Interviewer: The target is a helix-hairpin-helix domain-containing protein from Desulfovibrio. Its site combines helices and loops, with charged, polar and aromatic side chains.

The target sequence is: MAAPLPDVTPLRPGLFRSCGSALTADLHALGITCVGEVRRAEPDALYATLCRLSGPQDICVLDQLRCVVEQARDPACPPEWRDWFWWSRRRKADDVPLLSPVPEDAHAR

The starting design, an 87-residue minibinder, is: GPVFKNKEEFVAAIRALLRAGKATPESNPAYRRFAVGARERARETSDPELAELLEEAADYAMELTSGDPENEALFFSALRDILRKLE

Here is the predicted structure of the unmutated complex.
Amino acid sequence: MAAPLPDVTPLRPGLFRSCGSALTADLHALGITCVGEVRRAEPDALYATLCRLSGPQDICVLDQLRCVVEQARDPACPPEWRDWFWWSRRRKADDVPLLSPVPEDAHAR
Amino acid sequence: GPVFKNKEEFVAAIRALLRAGKATPESNPAYRRFAVGARERARETSDPELAELLEEAADYAMELTSGDPENEALFFSALRDILRKLE
């Protein structure tokens, strides 16, 4: 059983799978600097805010944000959910309500 | 408005990425900008082969900036194919 990271743990590239230097910089631009702030975030709202503040963002940033928030909330999440491609395939499967509880299930393409 | 003003600006961005020849953290913003522009252009074109190439290249660019360089060669191959269709 994986123990959750302390809330005060600073974000750094690679702390979460699928979250390298680019996404870490995005989170920092949103004022999110520690794991606790990631846990409490709503990824769809983060994406919308990032687009408003920094200009258009590729849609895969949403997939990556959903991925990293789930990892922060559930340290025991399945390994495949730590790969942002899983979230991308789920989004493309056309069965992803924006307000559904996390994690959202993958659907076959 | 559009991330790239016109086709010539988009082509120049592709050529700059090809010239650099590898993804690094310093190049992340260029890959991110390319991905946005590629998907915009994919939605606008009536050429389904070009649309597919643009979407694939955008996905590869986002993968490279996520710290997973596995498909770097496929990315640059897609860029060259896109240039052939635009030029």
């Amino acid at each position: 059983m994986a123990a959750p990271l302390p809330d005060v743990t600073p974000l750094r590239p690679g702390l979460f799978r699928s979250c390298g230097s680019a996404l870490t910089a995005d989170l920092h631009a949103l004022g999110i600097t520690c794991v606790g702030e990631v846990r409490r975030a709503e990824p769809d709202a983060l994406y919308a805010t990032l687009c408003r503040l920094s200009g258009p963002q590729d849609i895969c940033v949403l997939d990556q944000l959903r991925c990293v928030v789930e990892q922060a909330r559930d340290p025991a999440c399945p390994p495949e959910w730590r790969d942002w491609f899983w979230w991308s395939r789920r989004r493309k499967a056309d069965d992803v309500p924006l307000l559904s509880p996390v994690p959202e299930d993958a659907h076959a393409r | 408005g559009p991330v790239f003003k016109n086709k010539e600006e988009f082509v120049a961005a592709i050529r700059a990425l090809l010239r650099a020849g590898k993804a690094t953290p310093e190049s992340n913003p260029a890959y991110r900008r390319f991905a946005v522009g590629a998907r915009e252009r994919a939605r606008e074109t009536s050429d389904p082969e070009l649309a597919e190439l643009l979407e694939e290249a955008a996905d590869y660019a986002m993968e490279l900036t996520s710290g997973d360089p596995e498909n770097e060669a496929l990315f640059f191959s897609a860029l060259r194919d896109i240039l052939r269709k635009l030029e």

What does an outcome mean here?

Designer: Structures and changes in binding are all computed, not measured. Each mutant is built on the running best and compared with it.

Interviewer: What happens with N28V, in the binder's second helix?

Designer: It is predicted to impair binding greatly. Asn28 hydrogen-bonds to target Ser21 and rests against target Ala22. Valine loses the bond and only grazes Ala22, so it probably fits this patch poorly.

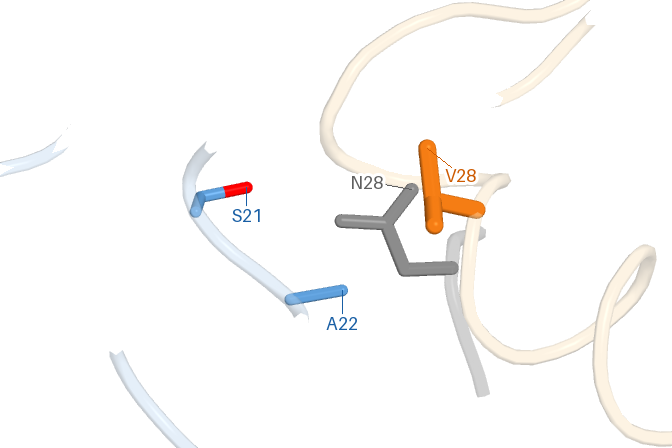
N28V beside target Ser21 and Ala22, with the old side chain gray, the new one orange and target residues blue. In every panel, a dashed line is a polar contact in that particular model; some don't hold up in repeat predictions, and the text doesn't count them.

Interviewer: And N28E?

Designer: This too is predicted to impair binding sharply. Glutamate keeps a hydrogen bond to target Ser21 and adds one to the Ala22 backbone, so the contacts don't explain the loss. Its charge may be unwelcome here.

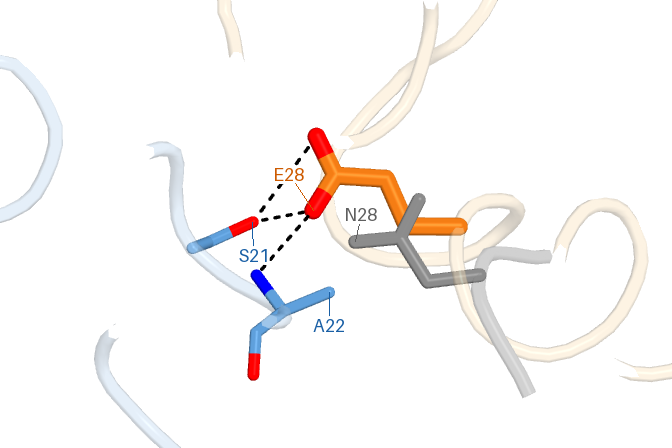
N28E beside target Ser21 and Ala22.

Interviewer: What about P25E, earlier in that helix?

Designer: Predicted binding is essentially unchanged. Proline only brushes target Ser21, and glutamate lies more fully against it, to no evident benefit. The starting design remains the running best.

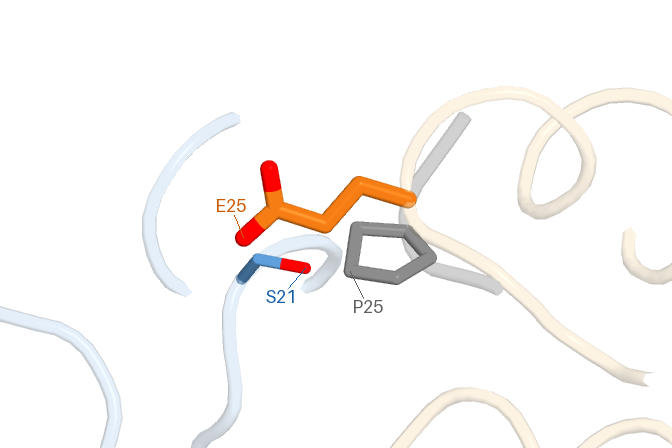
P25E beside target Ser21.

Interviewer: How does E63D/S66G fare, in the third helix?

Designer: The pair is predicted to impair binding severely. Glu63 lies against target Phe85, and Ser66 hydrogen-bonds to target Trp84. The mutant sits differently, with Asp63 bonding to the backbone of target Gly20 and Gly66 making no lasting contact. This alone cannot tell us which substitution is responsible.

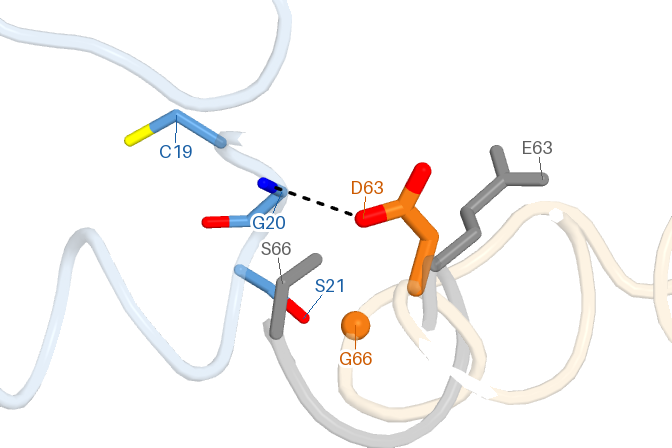
E63D/S66G near target Cys19, Gly20 and Ser21, with the old binder laid onto the new pose.

Interviewer: And E63D by itself?

Designer: Alone, it is also predicted to impair binding greatly. The binder again shifts, and residue 63 leaves target Phe85 for Gly20 and Ser21, bonding to the backbone of Ser21 and Ala22. Aspartate keeps the charge but is a carbon shorter, which suggests that reach matters.

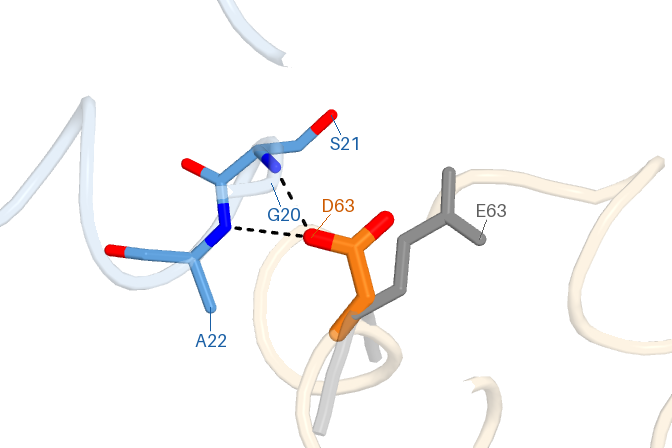
E63D near target Gly20, Ser21 and Ala22, with the old binder laid onto the new pose.

Interviewer: What does S66T do?

Designer: It is predicted to improve binding, and becomes the running best. Residue 66 trades its hydrogen bond to target Trp84 for contact with target Ser18, plausibly helped by threonine's extra methyl. Binder Glu63 now bonds to Trp84, though it also sits near the like charge of target Asp83.

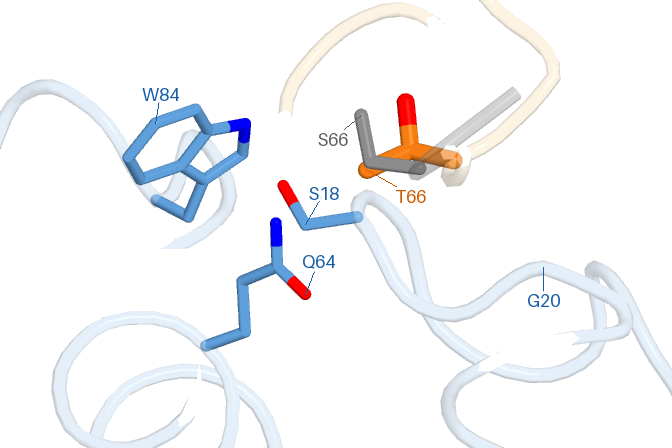
S66T among target Ser18, Gly20, Gln64 and Trp84.

Interviewer: With Thr66 in place, what about R32L/V36M in the second helix?

Designer: That mutant is predicted to impair binding heavily. Arg32 touches target Ala22 and forms a salt bridge with target Asp26, while Val36 meets target Asp58. The mutant cannot be placed reliably, so its contacts are unknown. Leucine cannot form the bridge, but the longer methionine could also contribute.

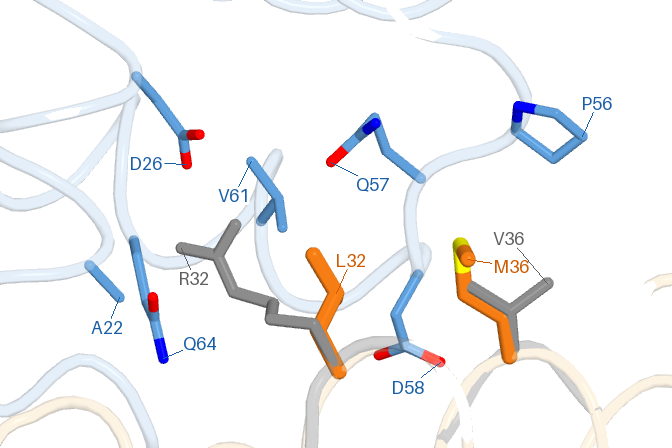
R32L/V36M laid onto the earlier design's pose, near target residues including Ala22, Asp26 and Asp58.

Interviewer: How does N28E behave on this background?

Designer: Once more, it is predicted to impair binding greatly. Glutamate keeps asparagine's contacts with target Ser21 and Ala22 and adds bonds to their backbones. Elsewhere, binder Glu63 moves away from target Asp83 and loses its bond to Trp84. Extra local hydrogen bonds need not make a better interface.

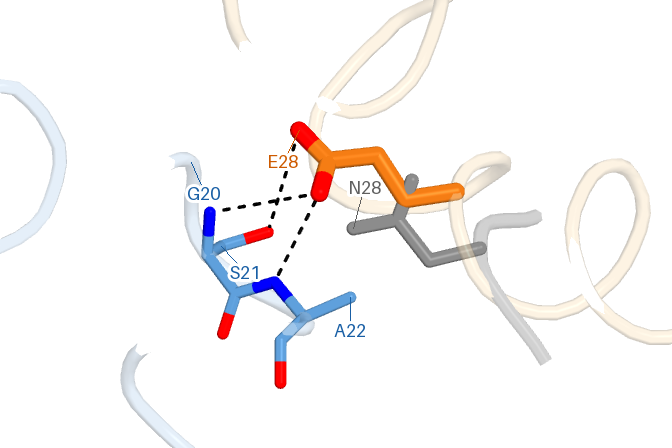
N28E beside target Gly20, Ser21 and Ala22.

Interviewer: And N28T/R32M?

Designer: Together they are predicted to impair binding severely. No trustworthy arrangement emerges to compare with the old contacts at target Ser21, Ala22 and Asp26. Removing the positive charge opposite Asp26 is a plausible cause, but threonine's share cannot be separated.

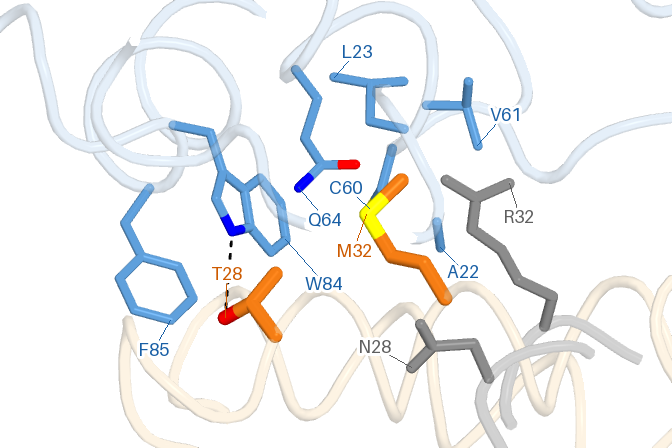
N28T/R32M with target residues including Ala22, Leu23 and Val61.

Interviewer: What comes of A16G/N28Y?

Designer: This pair is predicted to improve binding, and both substitutions join the running best. Residue 16, in the first helix, has no steady target contact before or after. Tyr28 gives up the bond to target Ser21 but stays against Ala22, where a broad, uncharged ring may fit well. Binder Glu63 loses both its closeness to target Asp83 and its bond to Trp84. Neither substitution appears alone, so neither can take the credit.

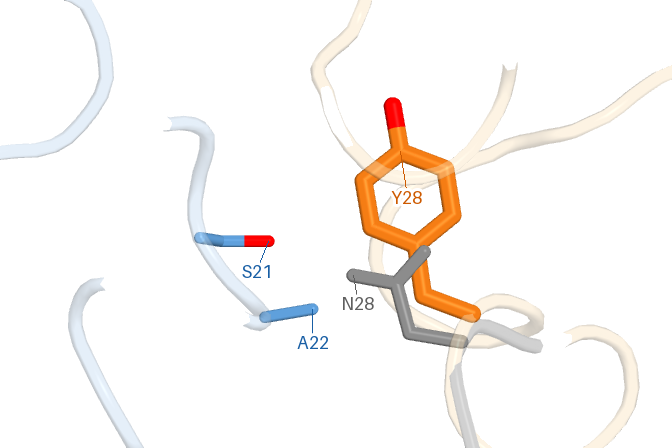
N28Y beside target Ser21 and Ala22.

Interviewer: What about E63Q?

Designer: Glutamine is predicted to improve binding, and is carried forward. Like glutamate, it lies against target Trp84 and Phe85, and it adds a hydrogen bond to Trp84. Keeping the length while shedding the charge probably suits an aromatic patch next to the target's acidic Asp83.

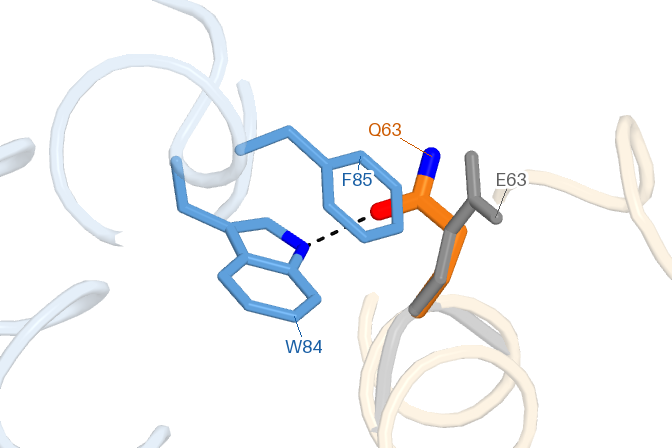
E63Q beside target Trp84 and Phe85.

Interviewer: How does R32K compare?

Designer: It is predicted to leave binding about the same, so Arg32 stays. Lysine keeps the salt bridge to target Asp26 and exchanges contact with Ala22 and Val61 for a hydrogen bond to Gln57. Binder Val36 also gains contact with target Pro56. The positive charge seems to be what counts at position 32.

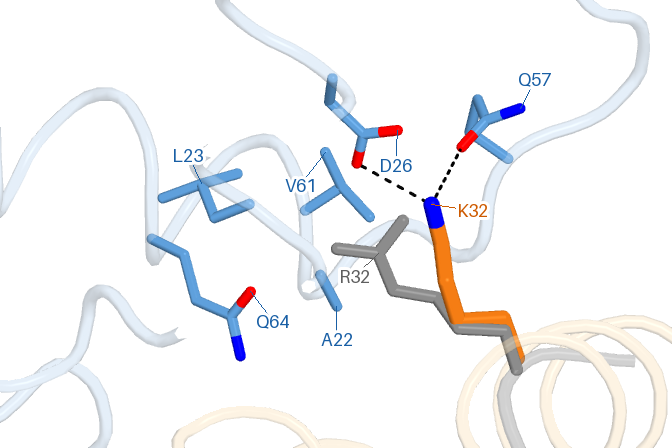
R32K among target residues including Ala22, Asp26, Gln57 and Val61.

Interviewer: And T66S?

Designer: Returning to serine is predicted to impair binding, so Thr66 stays. Serine leaves target Ser18 and bonds to Trp84, while binder Gln63 loses both its bond and its packing with that tryptophan. Binder Val36 gains contact with target Pro56. Threonine may help partly by leaving Trp84 to residue 63.

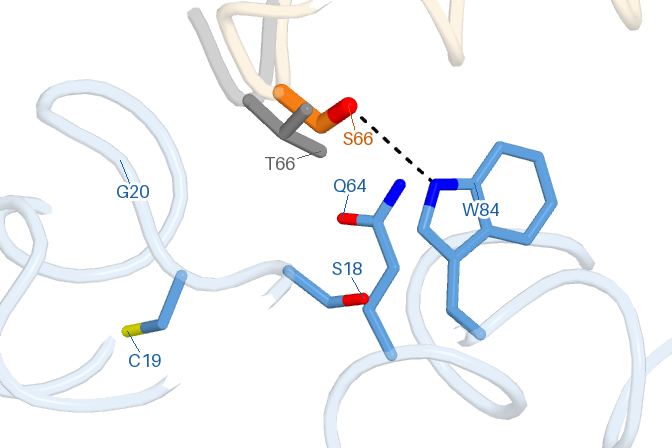
T66S among target Ser18, Cys19, Gly20, Gln64 and Trp84.

Interviewer: What does A35L/D59A do, across the second and third helices?

Designer: It is predicted to impair binding greatly. Ala35 sits against target Asp58, and binder Asp59 forms a salt bridge with target Lys92. The mutant has no dependable placement. Crowding by leucine, loss of the bridge, or both could be responsible.

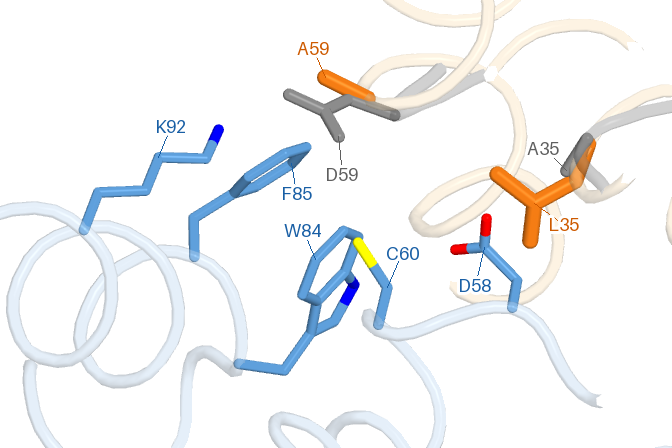
A35L/D59A laid onto the earlier design's pose, near target residues including Asp58 and Lys92.

Interviewer: What about R39M, in the second helix?

Designer: Methionine there is predicted to impair binding sharply. Arg39 lies along target Asp58 and Ile59 and forms a salt bridge with Asp58. The mutant's position on the target is uncertain, but a long, neutral chain apparently cannot replace that charge pairing.

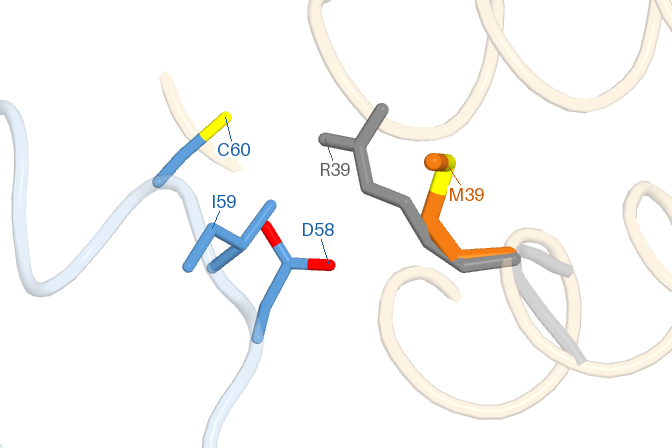
R39M laid onto the earlier design's pose, near target Asp58, Ile59 and Cys60.

Interviewer: And A35N?

Designer: This substitution is predicted to impair binding severely. Alanine's methyl fits against target Asp58, whereas asparagine yields no convincing complex. There may be little room here, which would also fit the mutant containing Leu35.

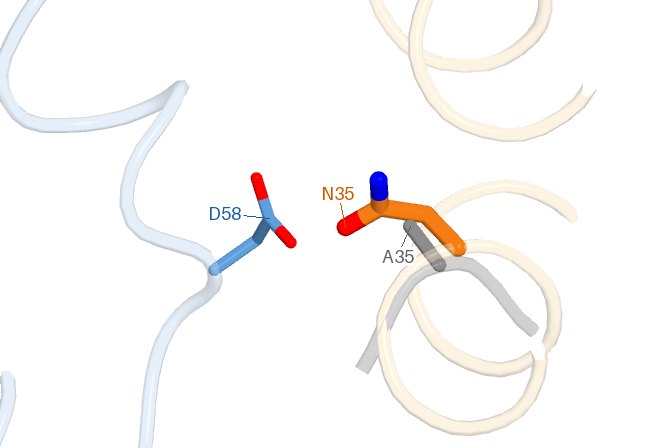
A35N beside target Asp58.

Interviewer: Which design is best overall?

Designer: The one carrying A16G/N28Y/E63Q/S66T. That combination is predicted to improve binding greatly over the start, and its interface is modelled with confidence.

Its sequence is: GPVFKNKEEFVAAIRGLLRAGKATPESYPAYRRFAVGARERARETSDPELAELLEEAADYAMQLTTGDPENEALFFSALRDILRKLE

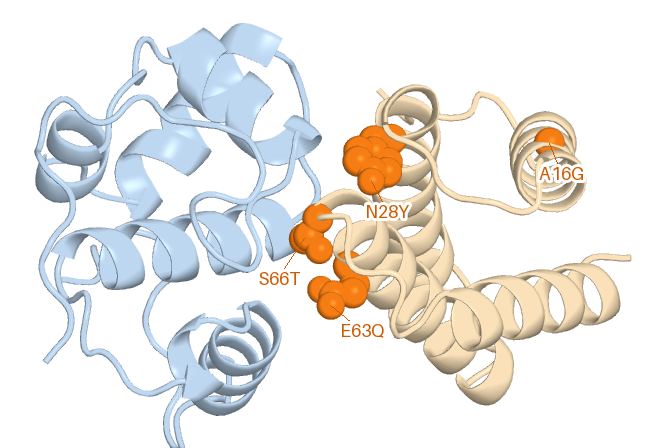
The whole final complex, with the target pale blue, the binder pale orange and side chains that differ from the start as orange spheres.

Interviewer: What does this target want from a binder?

Designer: On the binder's second helix, the predictions favor positive charges facing the target's aspartates: arginine or lysine at 32 for Asp26, and arginine at 39 for Asp58. They favor a small Ala35, which sits with Val36 against that same Asp58. Tyr28 against target Ala22 is favored too, though only seen together with Gly16.

On the third helix, they favor a long, neutral, polar Gln63 against target Trp84 and Phe85, and Thr66 against target Ser18. Binder Asp59 pairs with target Lys92, and binder Met62 contacts target Asp58, Cys60 and Trp84, though neither residue's contribution is isolated.

They argue against removing the charges in those salt bridges, enlarging residue 35, shortening residue 63, or placing valine or glutamate at 28.